# Mutating an antibody against the YcgL domain protein HCH_02617

The target is HCH_02617, a YcgL domain-containing protein from Hahella chejuensis, and the binder is an antibody Fv.

Target sequence: MTPDRRLISIFRSSKKEEMYVYVDKKQGVGALPEALLQLFGKPQHVFDLLLTKEKPLARADAAEVMSAIDEKGFYLQMPPVQDDYMMDVVRAREQTPAVGRKDLDD

Starting Fv: VH: QVQLVQSGAEVKKPGASVKVSCKAFGYIDPDFRFHWVRQAPGQGLEWVGWISFYSGETNYAQKFQGRVTMTRDTSISTAYMELSRLRSDDTAVYYCARLGDSESLPMIWGQGTMVTVSS VL: DIQMTQSPSSVSASVGDRVTIACRASESVLELLNWYQQRPGKAPQLLIYAASTLHSGVPSRFSGSGSGTDFTLTINSLQPEDFATYYCQQLLAYPLTFGGGTKLEIK

A model of the two together, with the target as the first chain:
Amino acid sequence: MTPDRRLISIFRSSKKEEMYVYVDKKQGVGALPEALLQLFGKPQHVFDLLLTKEKPLARADAAEVMSAIDEKGFYLQMPPVQDDYMMDVVRAREQTPAVGRKDLDD
Amino acid sequence: QVQLVQSGAEVKKPGASVKVSCKAFGYIDPDFRFHWVRQAPGQGLEWVGWISFYSGETNYAQKFQGRVTMTRDTSISTAYMELSRLRSDDTAVYYCARLGDSESLPMIWGQGTMVTVSS
Amino acid sequence: DIQMTQSPSSVSASVGDRVTIACRASESVLELLNWYQQRPGKAPQLLIYAASTLHSGVPSRFSGSGSGTDFTLTINSLQPEDFATYYCQQLLAYPLTFGGGTKLEIK
Repeated sequence: MTPDRRLISIFRSSKKEEMYVYVDKKQGVGALPEALLQLFGKPQHVFDLLLTKEKPLARADAAEVMSAIDEKGFYLQMPPVQDDYMMDVVRAREQTPAVGRKDLDD
Repeated sequence: QVQLVQSGAEVKKPGASVKVSCKAFGYIDPDFRFHWVRQAPGQGLEWVGWISFYSGETNYAQKFQGRVTMTRDTSISTAYMELSRLRSDDTAVYYCARLGDSESLPMIWGQGTMVTVSS
Repeated sequence: DIQMTQSPSSVSASVGDRVTIACRASESVLELLNWYQQRPGKAPQLLIYAASTLHSGVPSRFSGSGSGTDFTLTINSLQPEDFATYYCQQLLAYPLTFGGGTKLEIK
């Protein structure tokens, strides 16, 4: 059963722009498999957050984050994929990249 | 360069326990995790779990939770996997491994330990 | 758990043939996928990591491609030593699951 509240640590990737991982603070980055940590690089702590299922997040569903941490030990926020969609995205052009960059800019 | 050498083959009866050892020779980095992977005769590979050498932290596949215990002895660079309440379908080769990426963290497998569970 | 499905389960081929083996993940594993070769009675040996990066010492006739959920291992110009069983493994999330394997046999 997913707890009502969870203290989350958010880390930014040192190797991949706009990639973030959300983990339970108690476990920290030790929750990550070795290959993911290698892809991610040295984790750079951004901030801690007390999370509930109802908390609004700019680029993530809080319930999904809680569930992923419960099931996998982490929630991974990927950067948006740049593709032919960019022609359409320019029309929506103001769209912020992955939640980690905008939401974590303080 | 690190090498992993495992204990010899074991034959056990159902209901017993087995403890397989895996000794590392060479440099063991601070984040070294001993992974355990098994393979039943004629079957594929199955991840069992890992133990962190220095911290002693473990992570087990849910299938084995409650039956597997991983430990290590840092003074002799050795990890152990103990599987209890053995069944015939636990018959397999058990490998220990370092699941590295390439250059800084090489991929290393032990030679395997055959565990046979039979009446 | 992330399920890894390999196909085919076996394939017969001749020396010199080109063989392609598929691996599908039940959800995205990014590029965090390894390919292994296993000869009978031996431990698996790493061929490819990060989906497409050749492990040191692996002949260039091996190549890997894909990301997300769909991955392929390609062997160009099969050699006698390539007849073995091949496994994929995802490394994104615990348990670090393997595919069921593909046995490559000489025709």

The site spans a largely helical stretch from Gly30 to Leu39 and a patch that includes Lys72, Phe74, Leu76 and Met78. Target residues have no prefix, while H: and L: mark the antibody's heavy and light chains, each numbered sequentially.

All structures and binding effects here are computed, and confirming them would take experiments. Each mutant is made from, and compared with, the baseline: the best design so far.

## 1. L:Leu91Tyr

L:Leu91 in CDR-L3 rests against Ala35. What happens when it becomes tyrosine?

Prediction: The mutation is predicted to be strongly deleterious. The antibody can no longer be placed reliably on the target, perhaps because the ring is too large for the space beside Ala35.

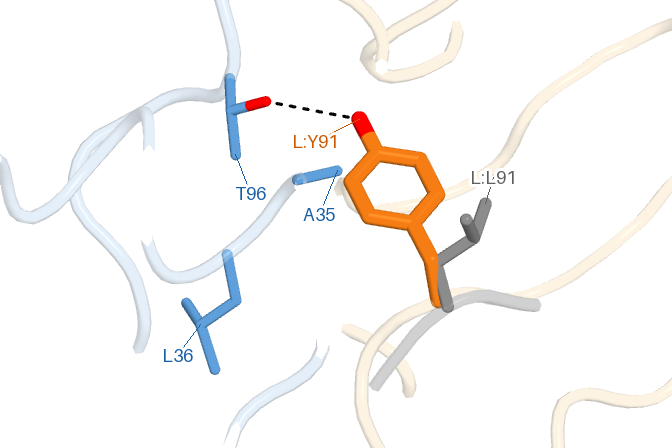
L:Leu91Tyr with Ala35, Leu36 and Thr96, the old binder overlaid on the new pose; the old side chain is gray, the new one orange and target residues blue. Here and below, any dashes link polar atoms that lie close in one sampled model; the text goes by what most predictions agree on, which may be fewer bonds.

## 2. H:Phe53Leu, H:Ser104Glu and H:Pro106Glu

H:Phe53 in CDR-H2 and H:Ser104 and H:Pro106 in CDR-H3 make no consistent target contact. How do leucine and two glutamates, respectively, fare?

Prediction: Predicted affinity increases, and this mutant becomes the baseline. Of the new residues, only H:Glu104 reaches the target, grazing Gln38. L:Tyr94 gains a hydrogen bond to Glu34, while L:Leu92 leaves Phe74. The effect may be indirect, and no single mutation can be credited.

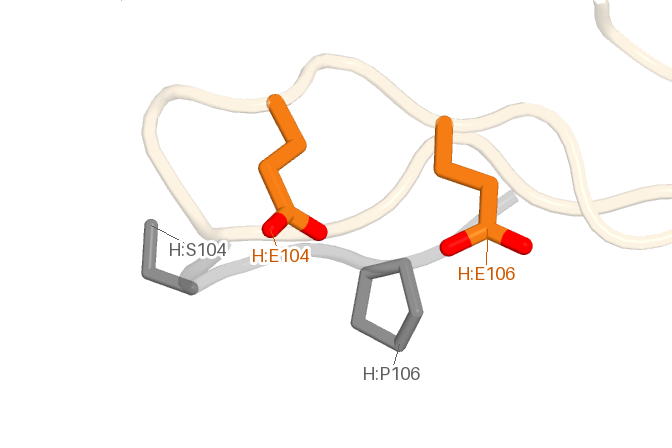
H:Ser104Glu and H:Pro106Glu in overlay, with no target residue close enough to draw.

## 3. H:Arg33Tyr

H:Arg33 in CDR-H1 lies against Glu34, forms a salt bridge with it, and hydrogen-bonds to the backbone of Gly30 and Leu32. What does tyrosine do here?

Prediction: This mutant comes out far behind in the prediction. Tyrosine still touches Glu34 and makes a backbone hydrogen bond with it, but the salt bridge and the bonds to Gly30 and Leu32 disappear, as does the L:Tyr94 bond to Glu34. These losses probably outweigh new contacts elsewhere.

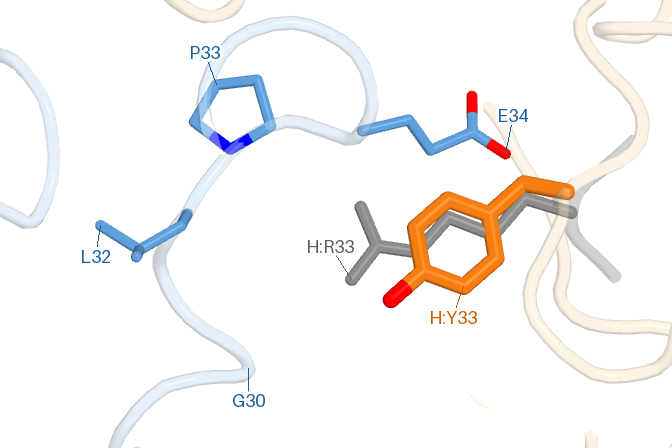
H:Arg33Tyr with Gly30, Leu32, Pro33 and Glu34.

## 4. H:Arg33Tyr, H:Glu103Leu and H:Leu105Gln

In CDR-H3, H:Glu103 brushes Gln38, and H:Leu105 brushes Ala35 and Gln38. What if they become leucine and glutamine while tyrosine replaces H:Arg33, the partner of Glu34?

Prediction: The combination is predicted to impair binding severely. No dependable pose emerges. Losing the arginine is a plausible cause, given mutant 3; the other mutations cannot be judged separately.

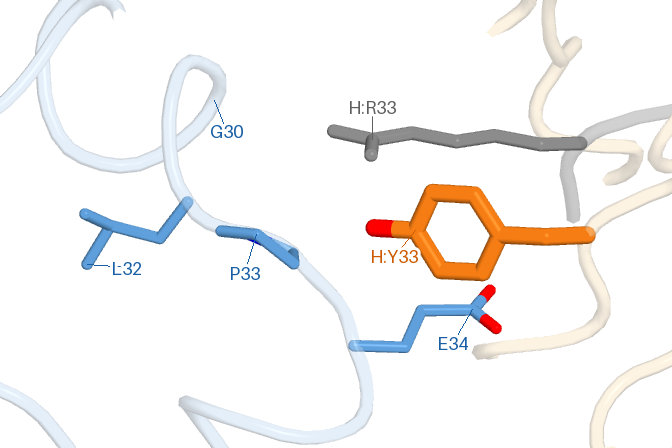
The H:Arg33Tyr mutation of this mutant, with Gly30, Leu32, Pro33 and Glu34.

## 5. H:Glu103Thr

H:Glu103 makes only glancing contact with Gln38. What is the effect of threonine?

Prediction: The mutation is predicted to be neutral, and the baseline stays. Threonine has no lasting target contact, suggesting that the glutamate's touch contributes little.

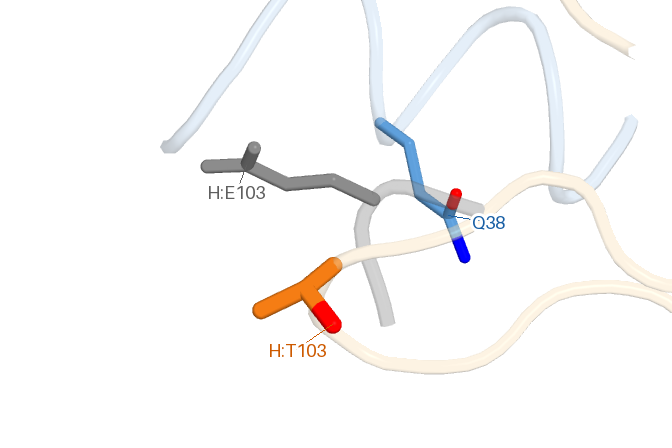
H:Glu103Thr with Gln38.

## 6. H:Glu57Met

H:Glu57 in CDR-H2 hydrogen-bonds to Gln27. How does methionine compare?

Prediction: It is predicted to improve binding and joins the baseline. Methionine settles against Ala31, as does H:Trp50, and L:Tyr94 trades its bond with Glu34 for one to the Ala31 backbone. A flexible, nonpolar side chain probably suits the small, uncharged residues here better than a carboxylate, which is costly to shield from water.

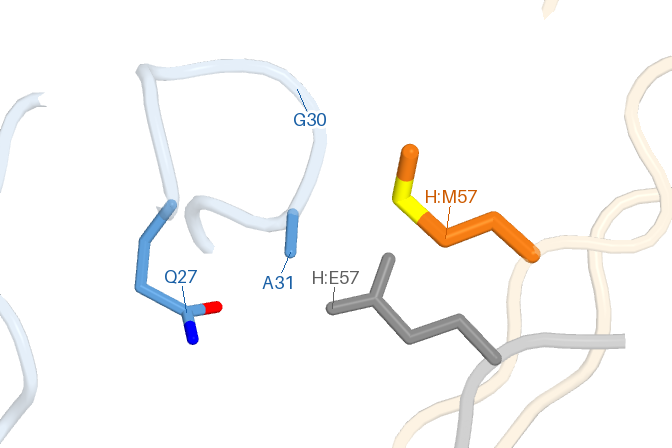
H:Glu57Met with Gln27, Gly30 and Ala31.

## 7. L:Leu91Glu

L:Leu91 meets the nonpolar Ala35. What follows from placing glutamate there?

Prediction: Predicted affinity decreases sharply. Glutamate keeps the Ala35 contact and hydrogen-bonds to its backbone, but sits close to the negatively charged Glu34. Repulsion is a likely cause, and H:Arg33 also loses its bond to Gly30 and its close fit against Glu34.

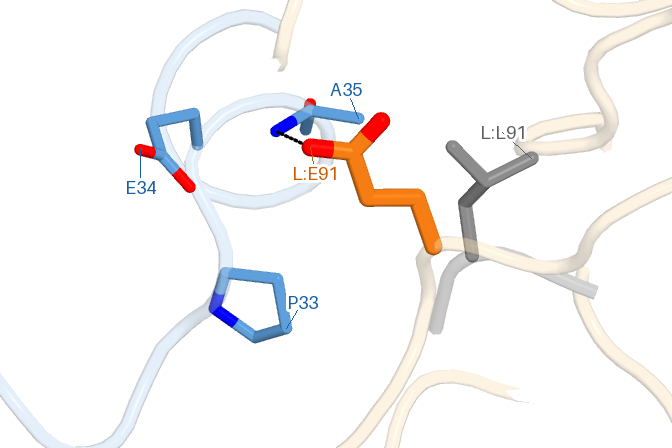
L:Leu91Glu with Pro33, Glu34 and Ala35.

## 8. L:Leu91Ala

What if the same leucine, beside Ala35, is shortened to alanine?

Prediction: The mutant comes out behind in the prediction. Alanine only skims Pro33, Ala35 and Leu36, probably leaving unfilled space. That appears less costly than introducing a ring or a negative charge.

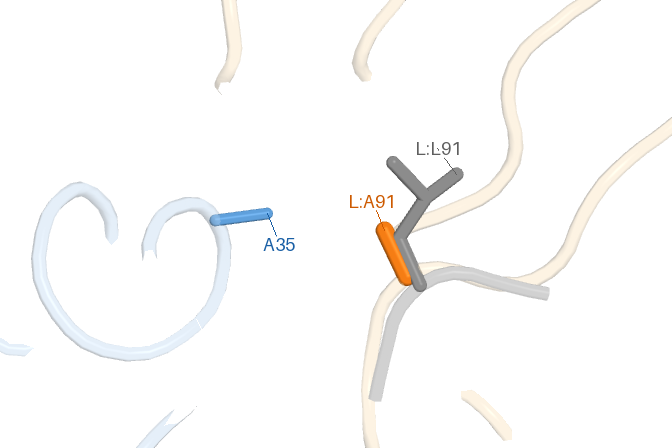
L:Leu91Ala with Ala35.

## 9. H:Asn59Val, H:Leu99Asn and L:Leu92Val

H:Asn59 in CDR-H2 has no regular target partner, H:Leu99 in CDR-H3 touches Glu34, and L:Leu92 in CDR-L3 touches Phe74. What do valine, asparagine and valine do in their places?

Prediction: Together they are predicted to be highly damaging. The pose becomes too uncertain to read contacts from. Lost leucine packing may be responsible, but the individual effects cannot be separated.

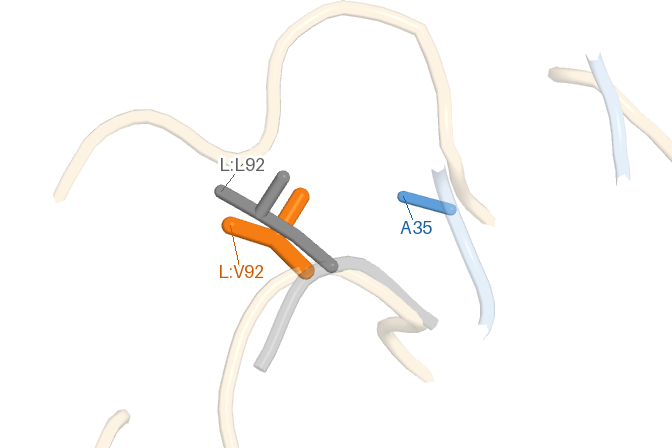
L:Leu92Val in overlay, with Ala35.

## 10. H:Arg33Met

H:Arg33 links Glu34 with the backbone of Gly30 and Leu32. How does methionine, also long and flexible, perform?

Prediction: A large decrease in affinity is predicted. Methionine lies against Glu34 and makes a backbone hydrogen bond with it, but its side chain offers neither charge nor hydrogen-bond donors. Length alone seems insufficient.

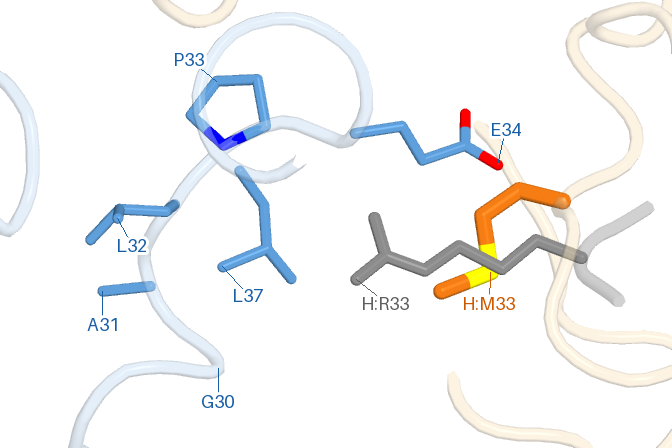
H:Arg33Met with Gly30 through Glu34 and Leu37.

## 11. H:Met57Phe

H:Met57 sits against Ala31. What happens with phenylalanine instead?

Prediction: The mutation is predicted to be deleterious. The ring finds no stable contact, and H:Trp50 and L:Tyr94 also lose their interactions with Ala31. Shape or flexibility apparently matters here as well as hydrophobicity.

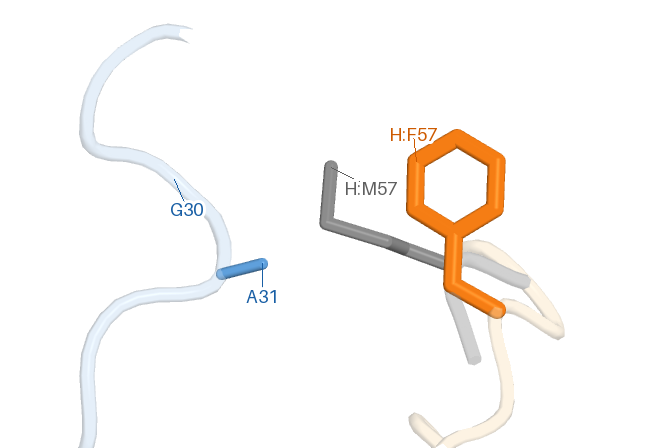
H:Met57Phe with Gly30 and Ala31.

## 12. H:Arg33Val

What results when the short, branched valine replaces H:Arg33, which reaches Gly30, Leu32 and Glu34?

Prediction: Valine is predicted to impair binding greatly. It only grazes Glu34 and Arg101, and the pose shifts, bringing H:Asp31 against the target's Gly100, Arg101 and Lys102. This suggests that the arginine helps position the antibody.

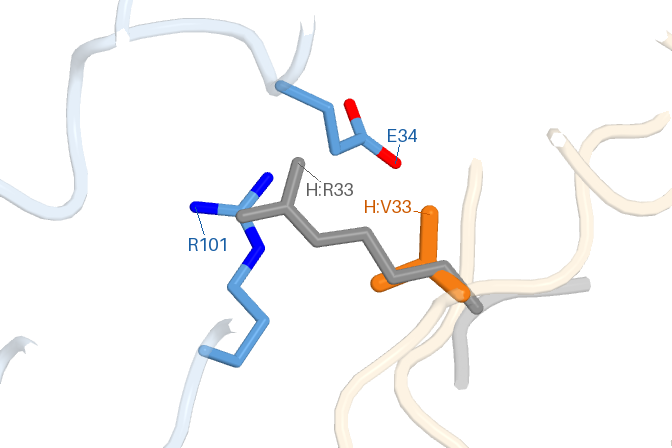
H:Arg33Val in overlay, with Glu34 and Arg101.

## 13. H:Pro30Asp

H:Pro30 in CDR-H1 has no persistent contact with the target. What does aspartate change?

Prediction: The mutant probably comes out behind in the prediction, so proline stays. Aspartate likewise lacks a target partner, and the contact changes elsewhere offer no clear explanation.

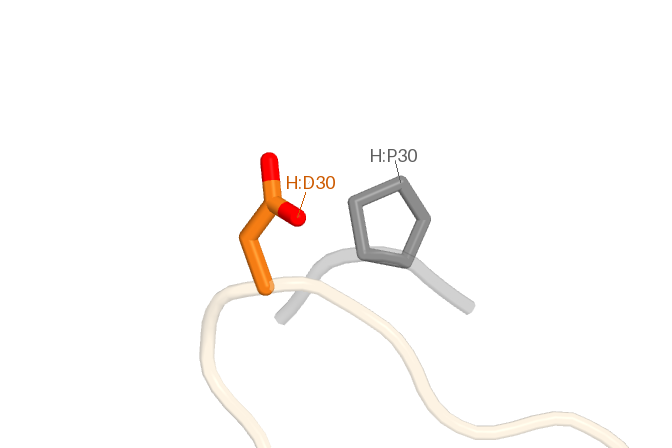
H:Pro30Asp, with no target residue close enough to draw.

## 14. H:Arg33Ile

How does isoleucine fare in place of H:Arg33, with its bonds to Gly30, Leu32 and Glu34?

Prediction: It is predicted to be severely damaging, and no trustworthy pose results. Like tyrosine, methionine and valine, isoleucine lacks the charged guanidinium group, the likeliest common cause.

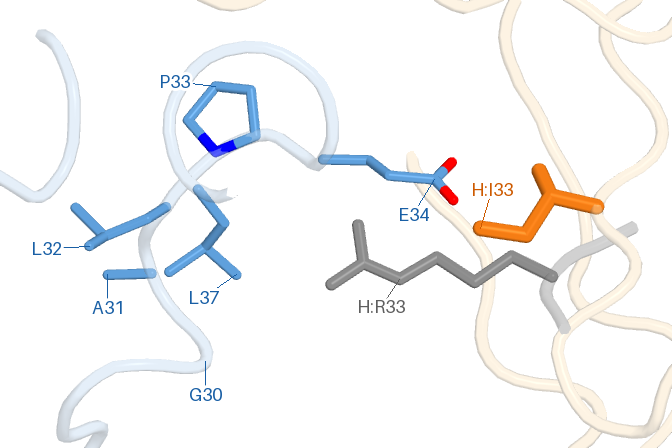
H:Arg33Ile with Gly30 through Glu34 and Leu37.

## 15. H:Trp50Ile, L:Leu92Ile and L:Tyr94Glu

H:Trp50 in CDR-H2 touches Ala31, and L:Leu92 touches Phe74. L:Tyr94 in CDR-L3 lies along Leu32 and Pro33 and hydrogen-bonds to the backbone of Ala31 and Leu32. What do two isoleucines and a glutamate do?

Prediction: Predicted affinity decreases steeply. L:Ile92 contacts Leu36, but H:Ile50 scarcely reaches Glu34 and L:Glu94 merely brushes Pro33. Exchanging the tyrosine's interactions for a negative charge may hurt, although no mutant tests that alone.

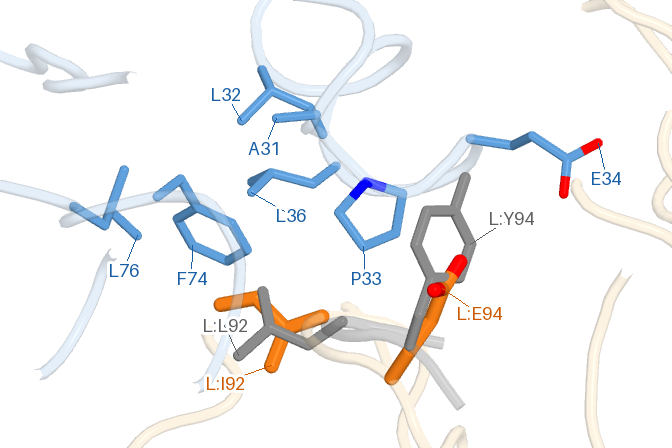
L:Leu92Ile and L:Tyr94Glu with Ala31 through Glu34, Leu36, Phe74 and Leu76.

## 16. H:Trp50Met

What happens when H:Trp50, which leans on Ala31, becomes methionine?

Prediction: The mutation is predicted to be advantageous and enters the baseline. Methionine makes no sustained target contact itself. However, L:Tyr94 switches its bond from Ala31 back to Glu34, L:Leu92 moves from Phe74 to Leu36, and L:Leu96 meets Pro33, while H:Met57 leaves Ala31. Removing the bulky ring may let CDR-L3 seat more favorably.

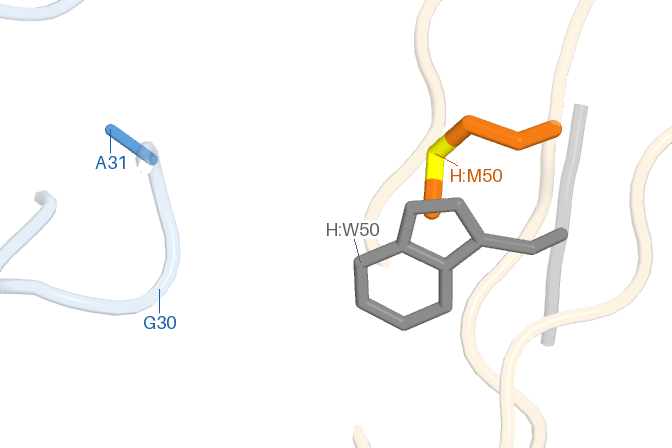
H:Trp50Met with Gly30 and Ala31.

## The resulting design

Mutant 16 is the overall best, carrying H:Trp50Met, H:Phe53Leu, H:Glu57Met, H:Ser104Glu and H:Pro106Glu. It comes out far ahead of the starting Fv in the prediction, with a confidently modelled interface.

Final Fv: VH: QVQLVQSGAEVKKPGASVKVSCKAFGYIDPDFRFHWVRQAPGQGLEWVGMISLYSGMTNYAQKFQGRVTMTRDTSISTAYMELSRLRSDDTAVYYCARLGDSEELEMIWGQGTMVTVSS VL: DIQMTQSPSSVSASVGDRVTIACRASESVLELLNWYQQRPGKAPQLLIYAASTLHSGVPSRFSGSGSGTDFTLTINSLQPEDFATYYCQQLLAYPLTFGGGTKLEIK

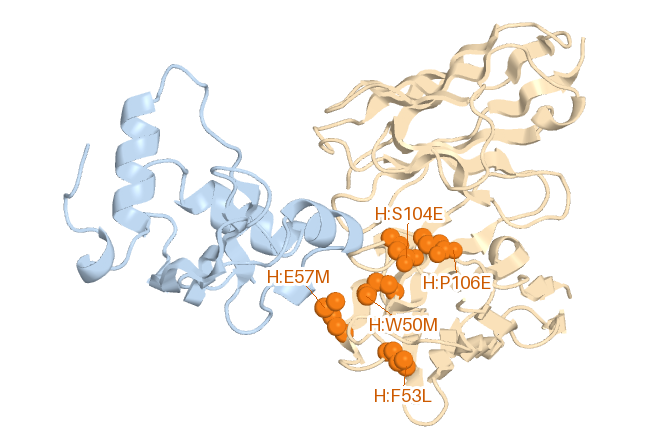
The whole final complex, with the target pale blue, the binder pale orange and side chains that differ from the start as orange spheres.

## What this target wants from a binder

The predictions favor an interface built around Glu34, which accepts hydrogen bonds from H:His35 and L:Tyr94 and lies against H:Arg33 and H:Leu99. H:Arg33 also bonds to the Leu32 backbone, and its long, positive side chain is strongly preferred over every uncharged replacement tried.

The light chain covers the neighboring nonpolar surface: L:Tyr94 and L:Leu96 on Pro33, L:Leu91 on Ala35, L:Leu92 on Leu36, and L:Leu32 across Ala35, Leu36 and Leu39. At L:91, the predictions favor a medium-sized aliphatic side chain. On the second patch, L:Glu27 pairs with Lys72, L:Ala93 meets Lys72 and Phe74, and L:Leu30 meets Met78, though no mutant tests these positions.

In CDR-H2, the predictions favor flexible methionine both at H:57, which ends up against Gly30, and at H:50, where the benefit seems indirect. They argue against removing H:Arg33, putting phenylalanine at H:57, or giving L:91 a bulky ring, a very small side chain or a negative charge near Glu34.